Shaping a minibinder against 5-hydroxyisourate hydrolase

A cysteine closes the chain of 5-hydroxyisourate hydrolase from Mergibacter septicus, at the tip of a tail that runs tyrosine, arginine, glycine, cysteine. This protein is our target, and the binder is a 93-residue miniprotein.

Target sequence: MPHLSTHILDLNLGKPAVNVKVELYQQQHDQGWLQLDQQLTNGEGRINRFNLSVPASLKSTLTHCYKLRFYSGEYYSPQFSFYPYIDILFQLDPTQSDYHIPLTLSPFGYSTYRGC

Starting binder: HLFPSITFNPENSERDGDRLVLRMPWRNPEGNLVKPRLEFRLEGSVLRAEITLEGYSPEAADRVIDHYAEMPRSIAKHLKNVSVEITARRLSN

Backbone model:
Amino acid sequence: MPHLSTHILDLNLGKPAVNVKVELYQQQHDQGWLQLDQQLTNGEGRINRFNLSVPASLKSTLTHCYKLRFYSGEYYSPQFSFYPYIDILFQLDPTQSDYHIPLTLSPFGYSTYRGC
Amino acid sequence: HLFPSITFNPENSERDGDRLVLRMPWRNPEGNLVKPRLEFRLEGSVLRAEITLEGYSPEAADRVIDHYAEMPRSIAKHLKNVSVEITARRLSN
Repeated sequence: MPHLSTHILDLNLGKPAVNVKVELYQQQHDQGWLQLDQQLTNGEGRINRFNLSVPASLKSTLTHCYKLRFYSGEYYSPQFSFYPYIDILFQLDPTQSDYHIPLTLSPFGYSTYRGC
Repeated sequence: HLFPSITFNPENSERDGDRLVLRMPWRNPEGNLVKPRLEFRLEGSVLRAEITLEGYSPEAADRVIDHYAEMPRSIAKHLKNVSVEITARRLSN
């Protein structure tokens, strides 16, 4: 089972983005989304390991496509920010063991990439 | 294309062949303008990354540099046979 992690930097403050809610979803063959996990970033702005566990009865209904939903709007509230949340879609290669998806976050923009 | 692993909003980016520039200027609640800038350029087998920061405290700038430096290292690792050169600059306000 892959190890999936994230790290959020509040780019405008130059600080970890703490207590950001992040949801993990896996896509179903019918184009729906199954929520697998929900966590808050810790004091370092990190979620070190998402739970990717799926009940065996549901595995055949799922694809290798995933998304992380970052609740950036709630994090900035009551300050205005452009995105109510940010969805990042990605595919997991079942032959790989580690995925890190960092986010640099500002009220009007973001960037992400596959990290180490 | 050269940077397929980077997702960004297009209003804050420039692309010109092997060059990618990301900017996120923002005015904090105190009215101070912060200007983080990250430029990538792939020149042969060398990925050059330039981090330019304006308006940050020294401590905040250190954290931004550390965070941004991981991006070109990860990109070069995935490209294989590419070395990384990182330059960071802090501009006075």

All structures and outcomes here are computer predictions, not measurements. Each candidate makes one or more changes to the binder and is compared with the reference, the best design up to that point. The first reference is the starting binder, which the prediction cannot place reliably on the target.

The first candidate, W26G, ranks better and becomes the reference. The binder now has a credible pose, with G26, in its third strand, only grazing target N12. Since glycine offers almost no contact, the tryptophan's bulk may have been in the way.

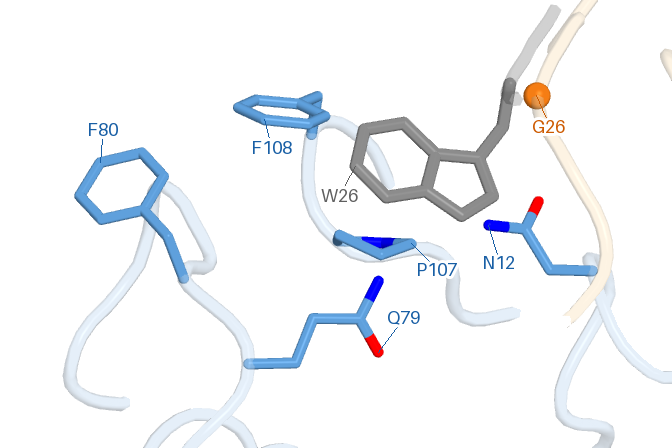
W26G near target N12, Q79 and F108, with the old side chain gray, the new one orange and target residues blue. Each close-up shows one of several predicted models, with close polar atoms joined by dashes; the discussion ignores those that don't recur across predictions.

M71E ranks worse and is dropped. In the binder's first helix, M71 lies against target Y113 and hydrogen bonds to it through its own backbone. With glutamate the pose becomes uncertain, perhaps because a charge is a poor substitute for a greasy chain beside that ring.

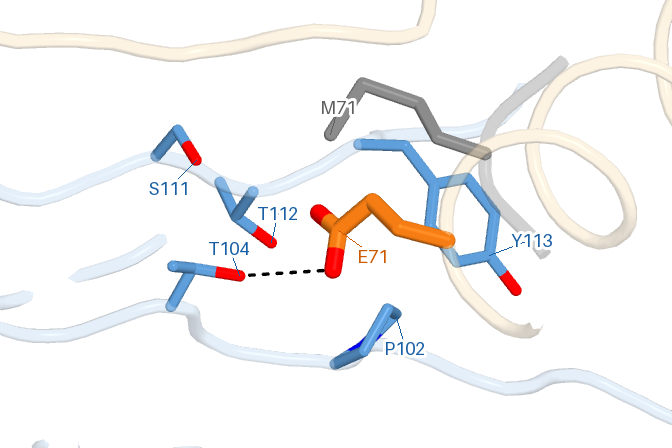
M71E with target T104, T112 and Y113.

V64L leaves the ranking about level, so valine stays. Both side chains touch target L9 and L11 from the same helix, and leucine also reaches target G14. Binder A60 and R63 lose touch with that glycine, however, so contacts seem to be traded rather than added.

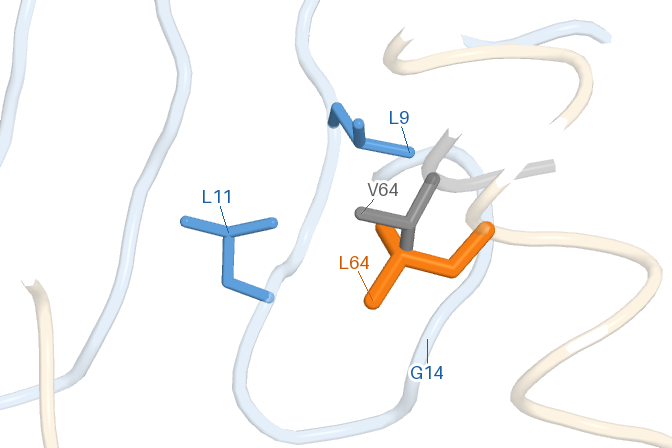
V64L beside target L9, L11 and G14.

P36V+V64I ranks worse and is set aside. P36, in the binder's fourth strand, shares target L11 with V64. Both replacements are hydrophobic, yet no dependable pose remains, and this candidate cannot tell us which is responsible.

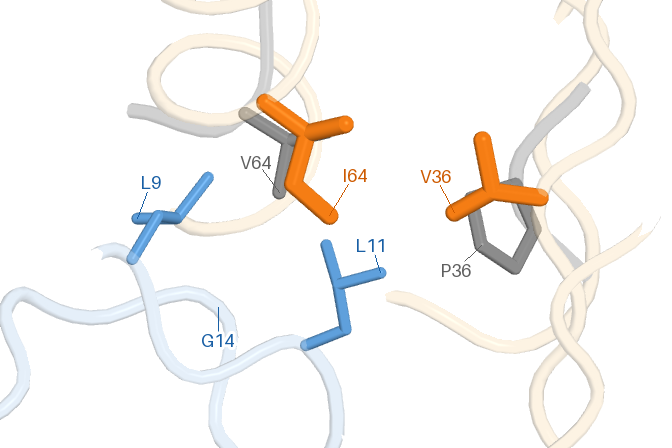
P36V+V64I with target L9, L11 and G14.

T7Q+N9P+R63L ranks better, and all three changes carry forward. In the binder's opening loop, Q7 keeps the backbone pairing with target T112 and now leans on that residue instead of target Y110. P9 rests against Y110, which asparagine only brushed, and may stiffen the loop. On the helix, L63 covers target G14 and K15 as arginine did, without bringing a positive charge to the lysine. The credit cannot be divided among them.

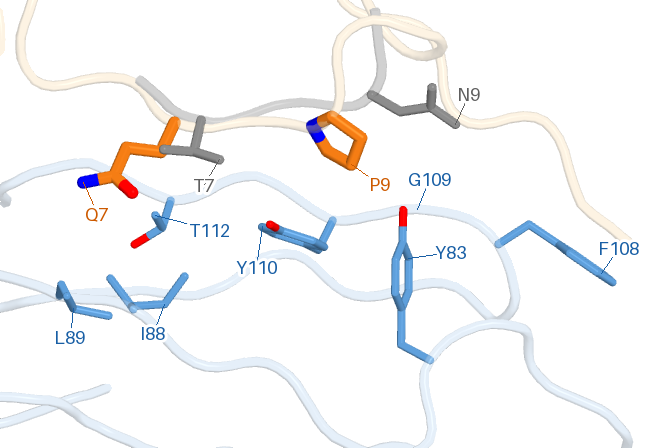
T7Q and N9P near target Y83, Y110 and T112.

With Y56F, the design ranks far worse, and tyrosine stays. This binder loop residue touches target G14 and hydrogen bonds to the backbone of target L11. Phenylalanine lacks only the hydroxyl, yet the binder loses its settled position, which suggests that this bond is an anchor.

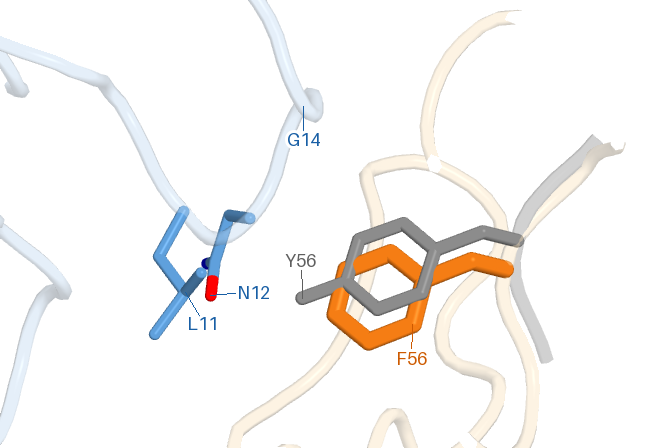
Y56F beside target L11, N12 and G14.

M24Q+L63F ranks far better and takes over as the reference. Like methionine, Q24 reaches from a binder loop to target L11, G109 and Y110. It also hydrogen bonds to target T104, S106 and S111, while its backbone bonds to target N12 and S106. An amide plausibly suits this hydroxyl-rich patch because it can both donate and accept. Meanwhile F63 extends leucine's footprint to target L9 and P16. Either change, or both, could drive the gain.

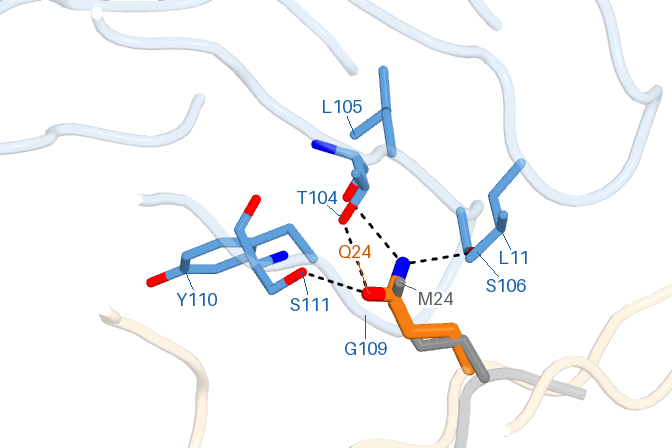
M24Q among target T104, S106, Y110 and S111.

I6V ranks better and is kept. Both residues merely skim target T112 and Y113, so their own contacts explain little. Next door, binder S5 gains a hydrogen bond to the backbone of target R114, hinting that the loop settles differently, although binder Q24 loses its backbone bond to target S106.

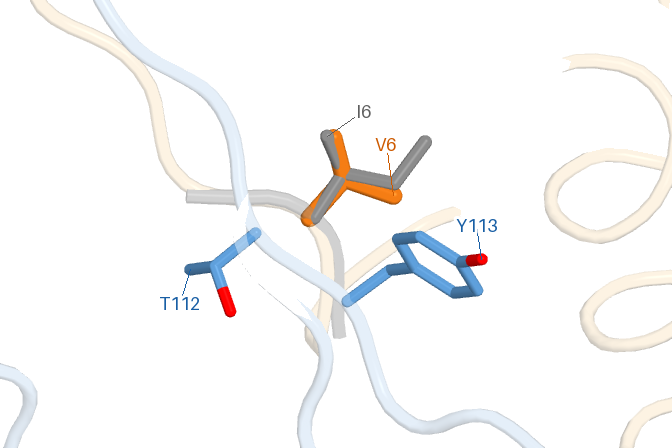
I6V next to target T112 and Y113.

P36V, this time alone, ranks far worse and is discarded. Proline sits against target L11, whereas valine leaves no trustworthy pose. On this reference the one change is enough, probably because the ring supplies a shape or backbone restraint that valine cannot.

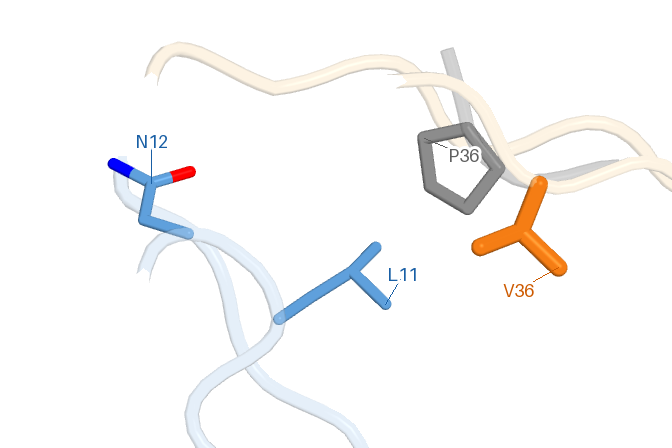
P36V with target L11 and N12.

V6S ranks far worse, so valine remains. Serine also makes only glancing contact, here with target I88, Y110 and T112, but binder S5 loses its hold on target Y113 and R114. A small hydrophobic residue at position 6 may position the loop better than a polar one.

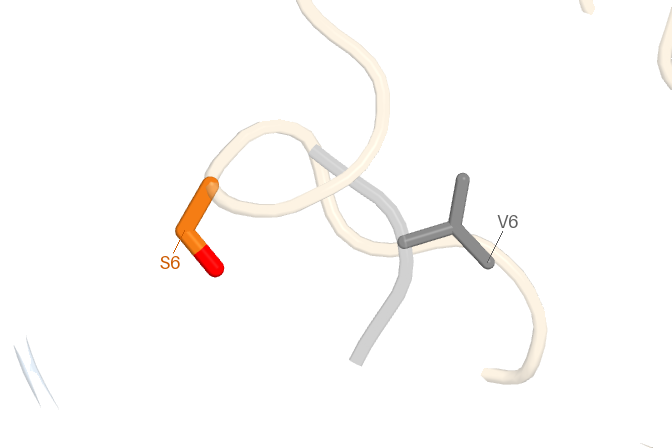
V6S, with the old binder laid onto the new pose and no target residue close enough to draw.

The S74M candidate ranks far worse and goes no further. On the binder helix, S74 nestles against target Y113 and G115 and hydrogen bonds to the backbone of the terminal C116. Methionine touches all three but loses the bond. Binder K77 also slips off C116, and binder H78 loses its bond to the G115 backbone. The tail appears to prefer a small polar partner here.

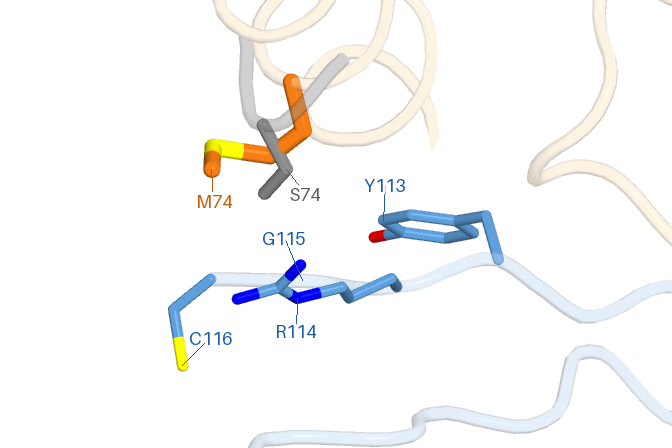
S74M against target Y113, R114, G115 and C116.

H67A ranks better, giving a new reference. Histidine on the helix touches target H7 and L9, while alanine keeps only L9. Binder R27 regains a backbone bond to target N12 as binder Q24 sheds some contacts. Alanine favors helices and may relieve crowding, but the contacts alone do not explain the gain.

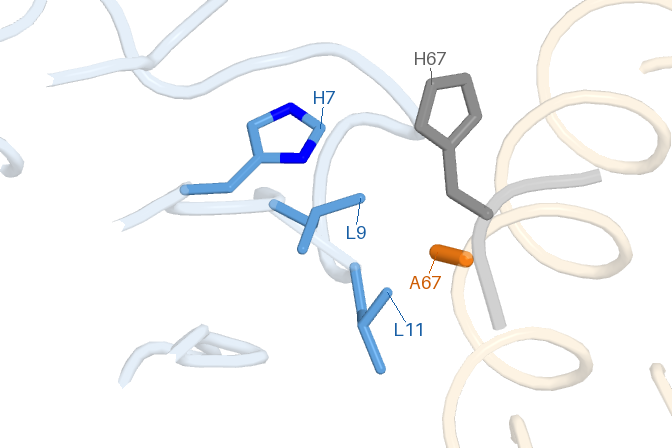
H67A facing target H7, L9 and L11.

Q24L+F63W+K77M ranks far worse, and none of it is kept. W63 touches the same target residues as phenylalanine, and M77 meets target C116 as lysine did. L24 stays in its patch but gives up the hydrogen bonds to target T104 and S106. That makes it the natural suspect, though the changes are not separated.

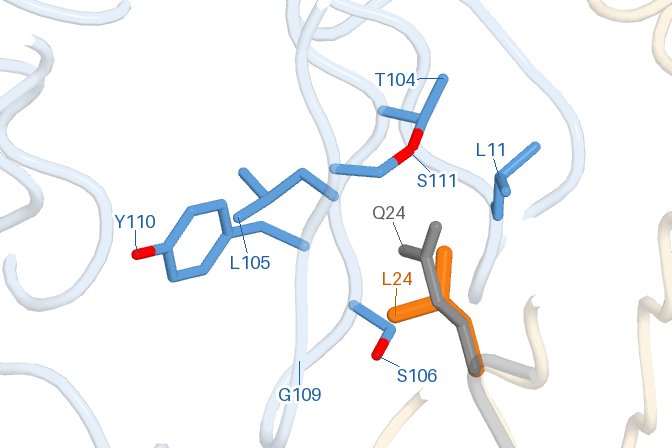
Q24L among target L11, T104, S106 and Y110.

P9Q+E11D+R27H also ranks far worse and is dropped. Q9 pairs backbones with target Y110 but loses proline's snug contact with target Y83 and Y110. D11 loses glutamate's faint touch on Y83, while H27 preserves the backbone bond to target N12. Binder Q7 also loses a bond it makes in the reference to the backbone of target L89. The opening loop may be disturbed, but no single change can be blamed.

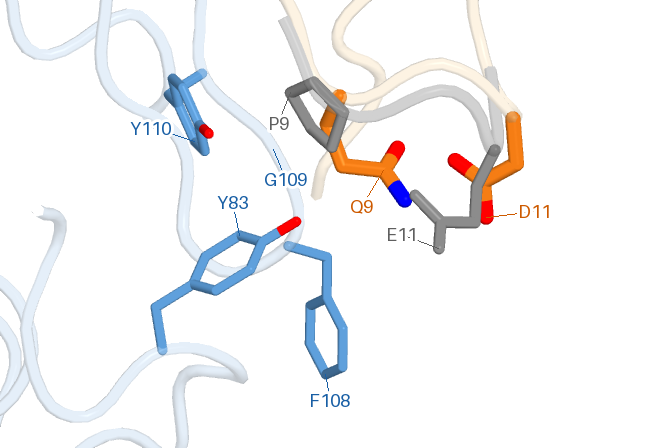
P9Q and E11D near target Y83, F108 and Y110.

E11F ranks far worse, leaving glutamate in place. The ring finds a contact with target F82, where glutamate only brushed target Y83, but the bond from binder Q7 to target L89 disappears again. The new contact may pull the loop out of position.

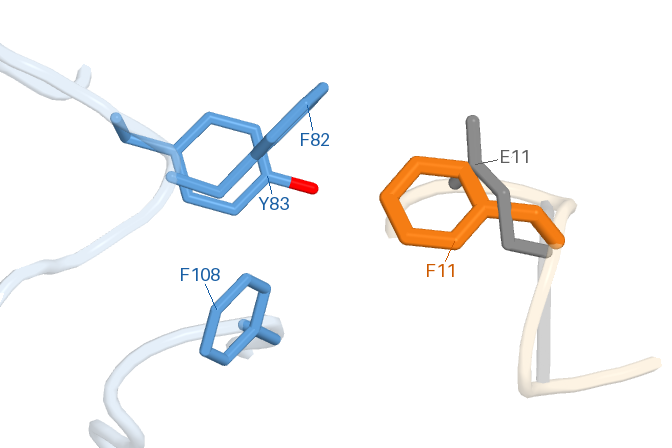
E11F with target F82, Y83 and F108.

R27G ranks worse and is not adopted. In the binder's third strand, R27 bonds to target N12 through its backbone, whereas glycine hardly reaches it. Even a backbone contact can depend on the side chain, and glycine probably makes this strand too flexible.

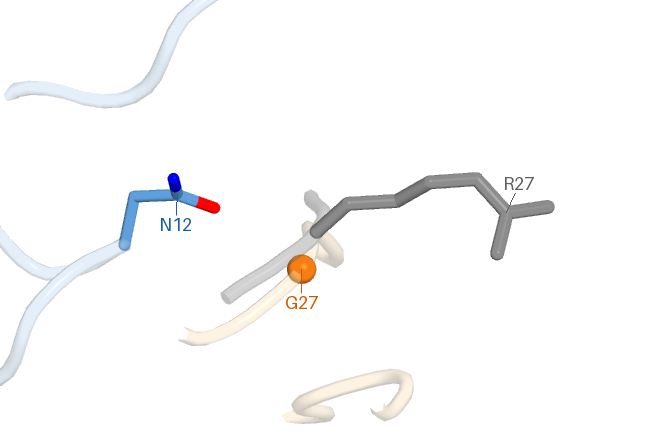
R27G beside target N12.

With Q7L the design ranks far worse, so glutamine is retained. Leucine preserves both the backbone pairing and the close contact with target T112, but has no amide to bond to the backbone of target L89. Binder S5 also comes away from target Y113 and R114, suggesting that the glutamine helps pin the whole loop.

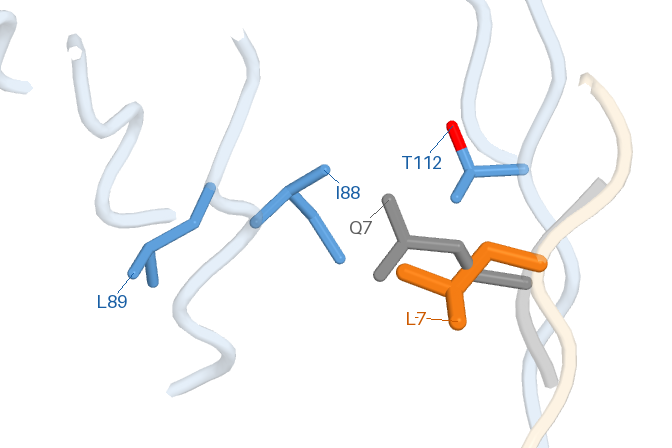
Q7L near target I88, L89 and T112.

Q24I ranks worse and is left behind. Isoleucine lies against target L11, G109 and Y110, but the hydrogen bonds to target T104 and S106 are gone. With only this position changed, the result supports the idea that hydrophobic contact cannot replace the amide here.

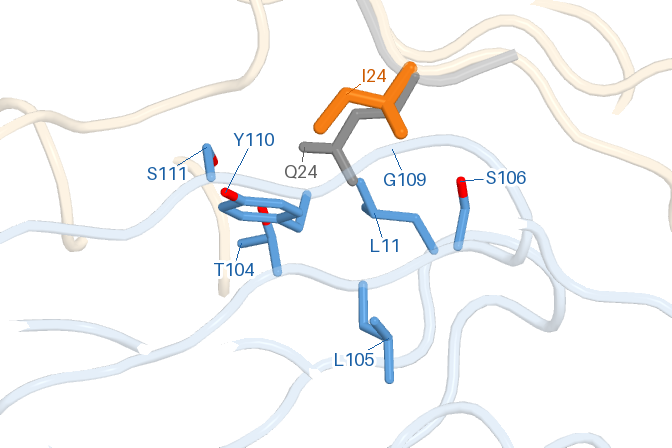
Q24I among target L11, T104, S106 and Y110.

The best design overall is the one completed by H67A. It carries I6V+T7Q+N9P+M24Q+W26G+R63F+H67A, ranks far better than the start and has a confidently predicted interface.

Final binder: HLFPSVQFPPENSERDGDRLVLRQPGRNPEGNLVKPRLEFRLEGSVLRAEITLEGYSPEAADFVIDAYAEMPRSIAKHLKNVSVEITARRLSN

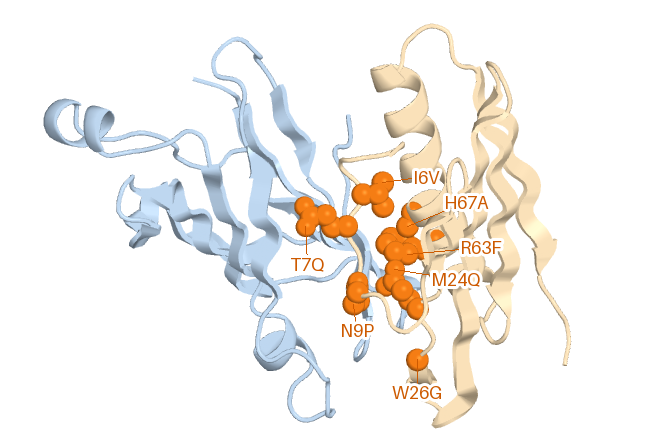
The final complex, with the target pale blue, the binder pale orange and side chains that differ from the start as orange spheres.

Around target L9, L11 and P16, the predictions favor a fitted hydrophobic surface, supplied by binder P36, F63, V64, A67 and Y68, with the hydroxyl of binder Y56 reaching the L11 backbone. Small residues are preferred at binder positions 26 and 67, although the support for F63 comes only from a combined change.

Along the target's strands, they favor glutamine at binder position 24, for target T104 and S106, and at position 7, for the backbone of target L89. Valine is the best residue tried at binder position 6, and binder P9, never changed alone, covers target Y83 and Y110. At the tail, they favor binder M71 against target Y113, with binder S5, S74 and H78 bonding to the target backbone.

The things to avoid, by these predictions, are hydrophobic replacements for the binder's hydrogen-bonding Q7, Q24, Y56 and S74, along with glutamate at binder position 71, serine at 6, phenylalanine at 11, glycine at 27 and valine at 36.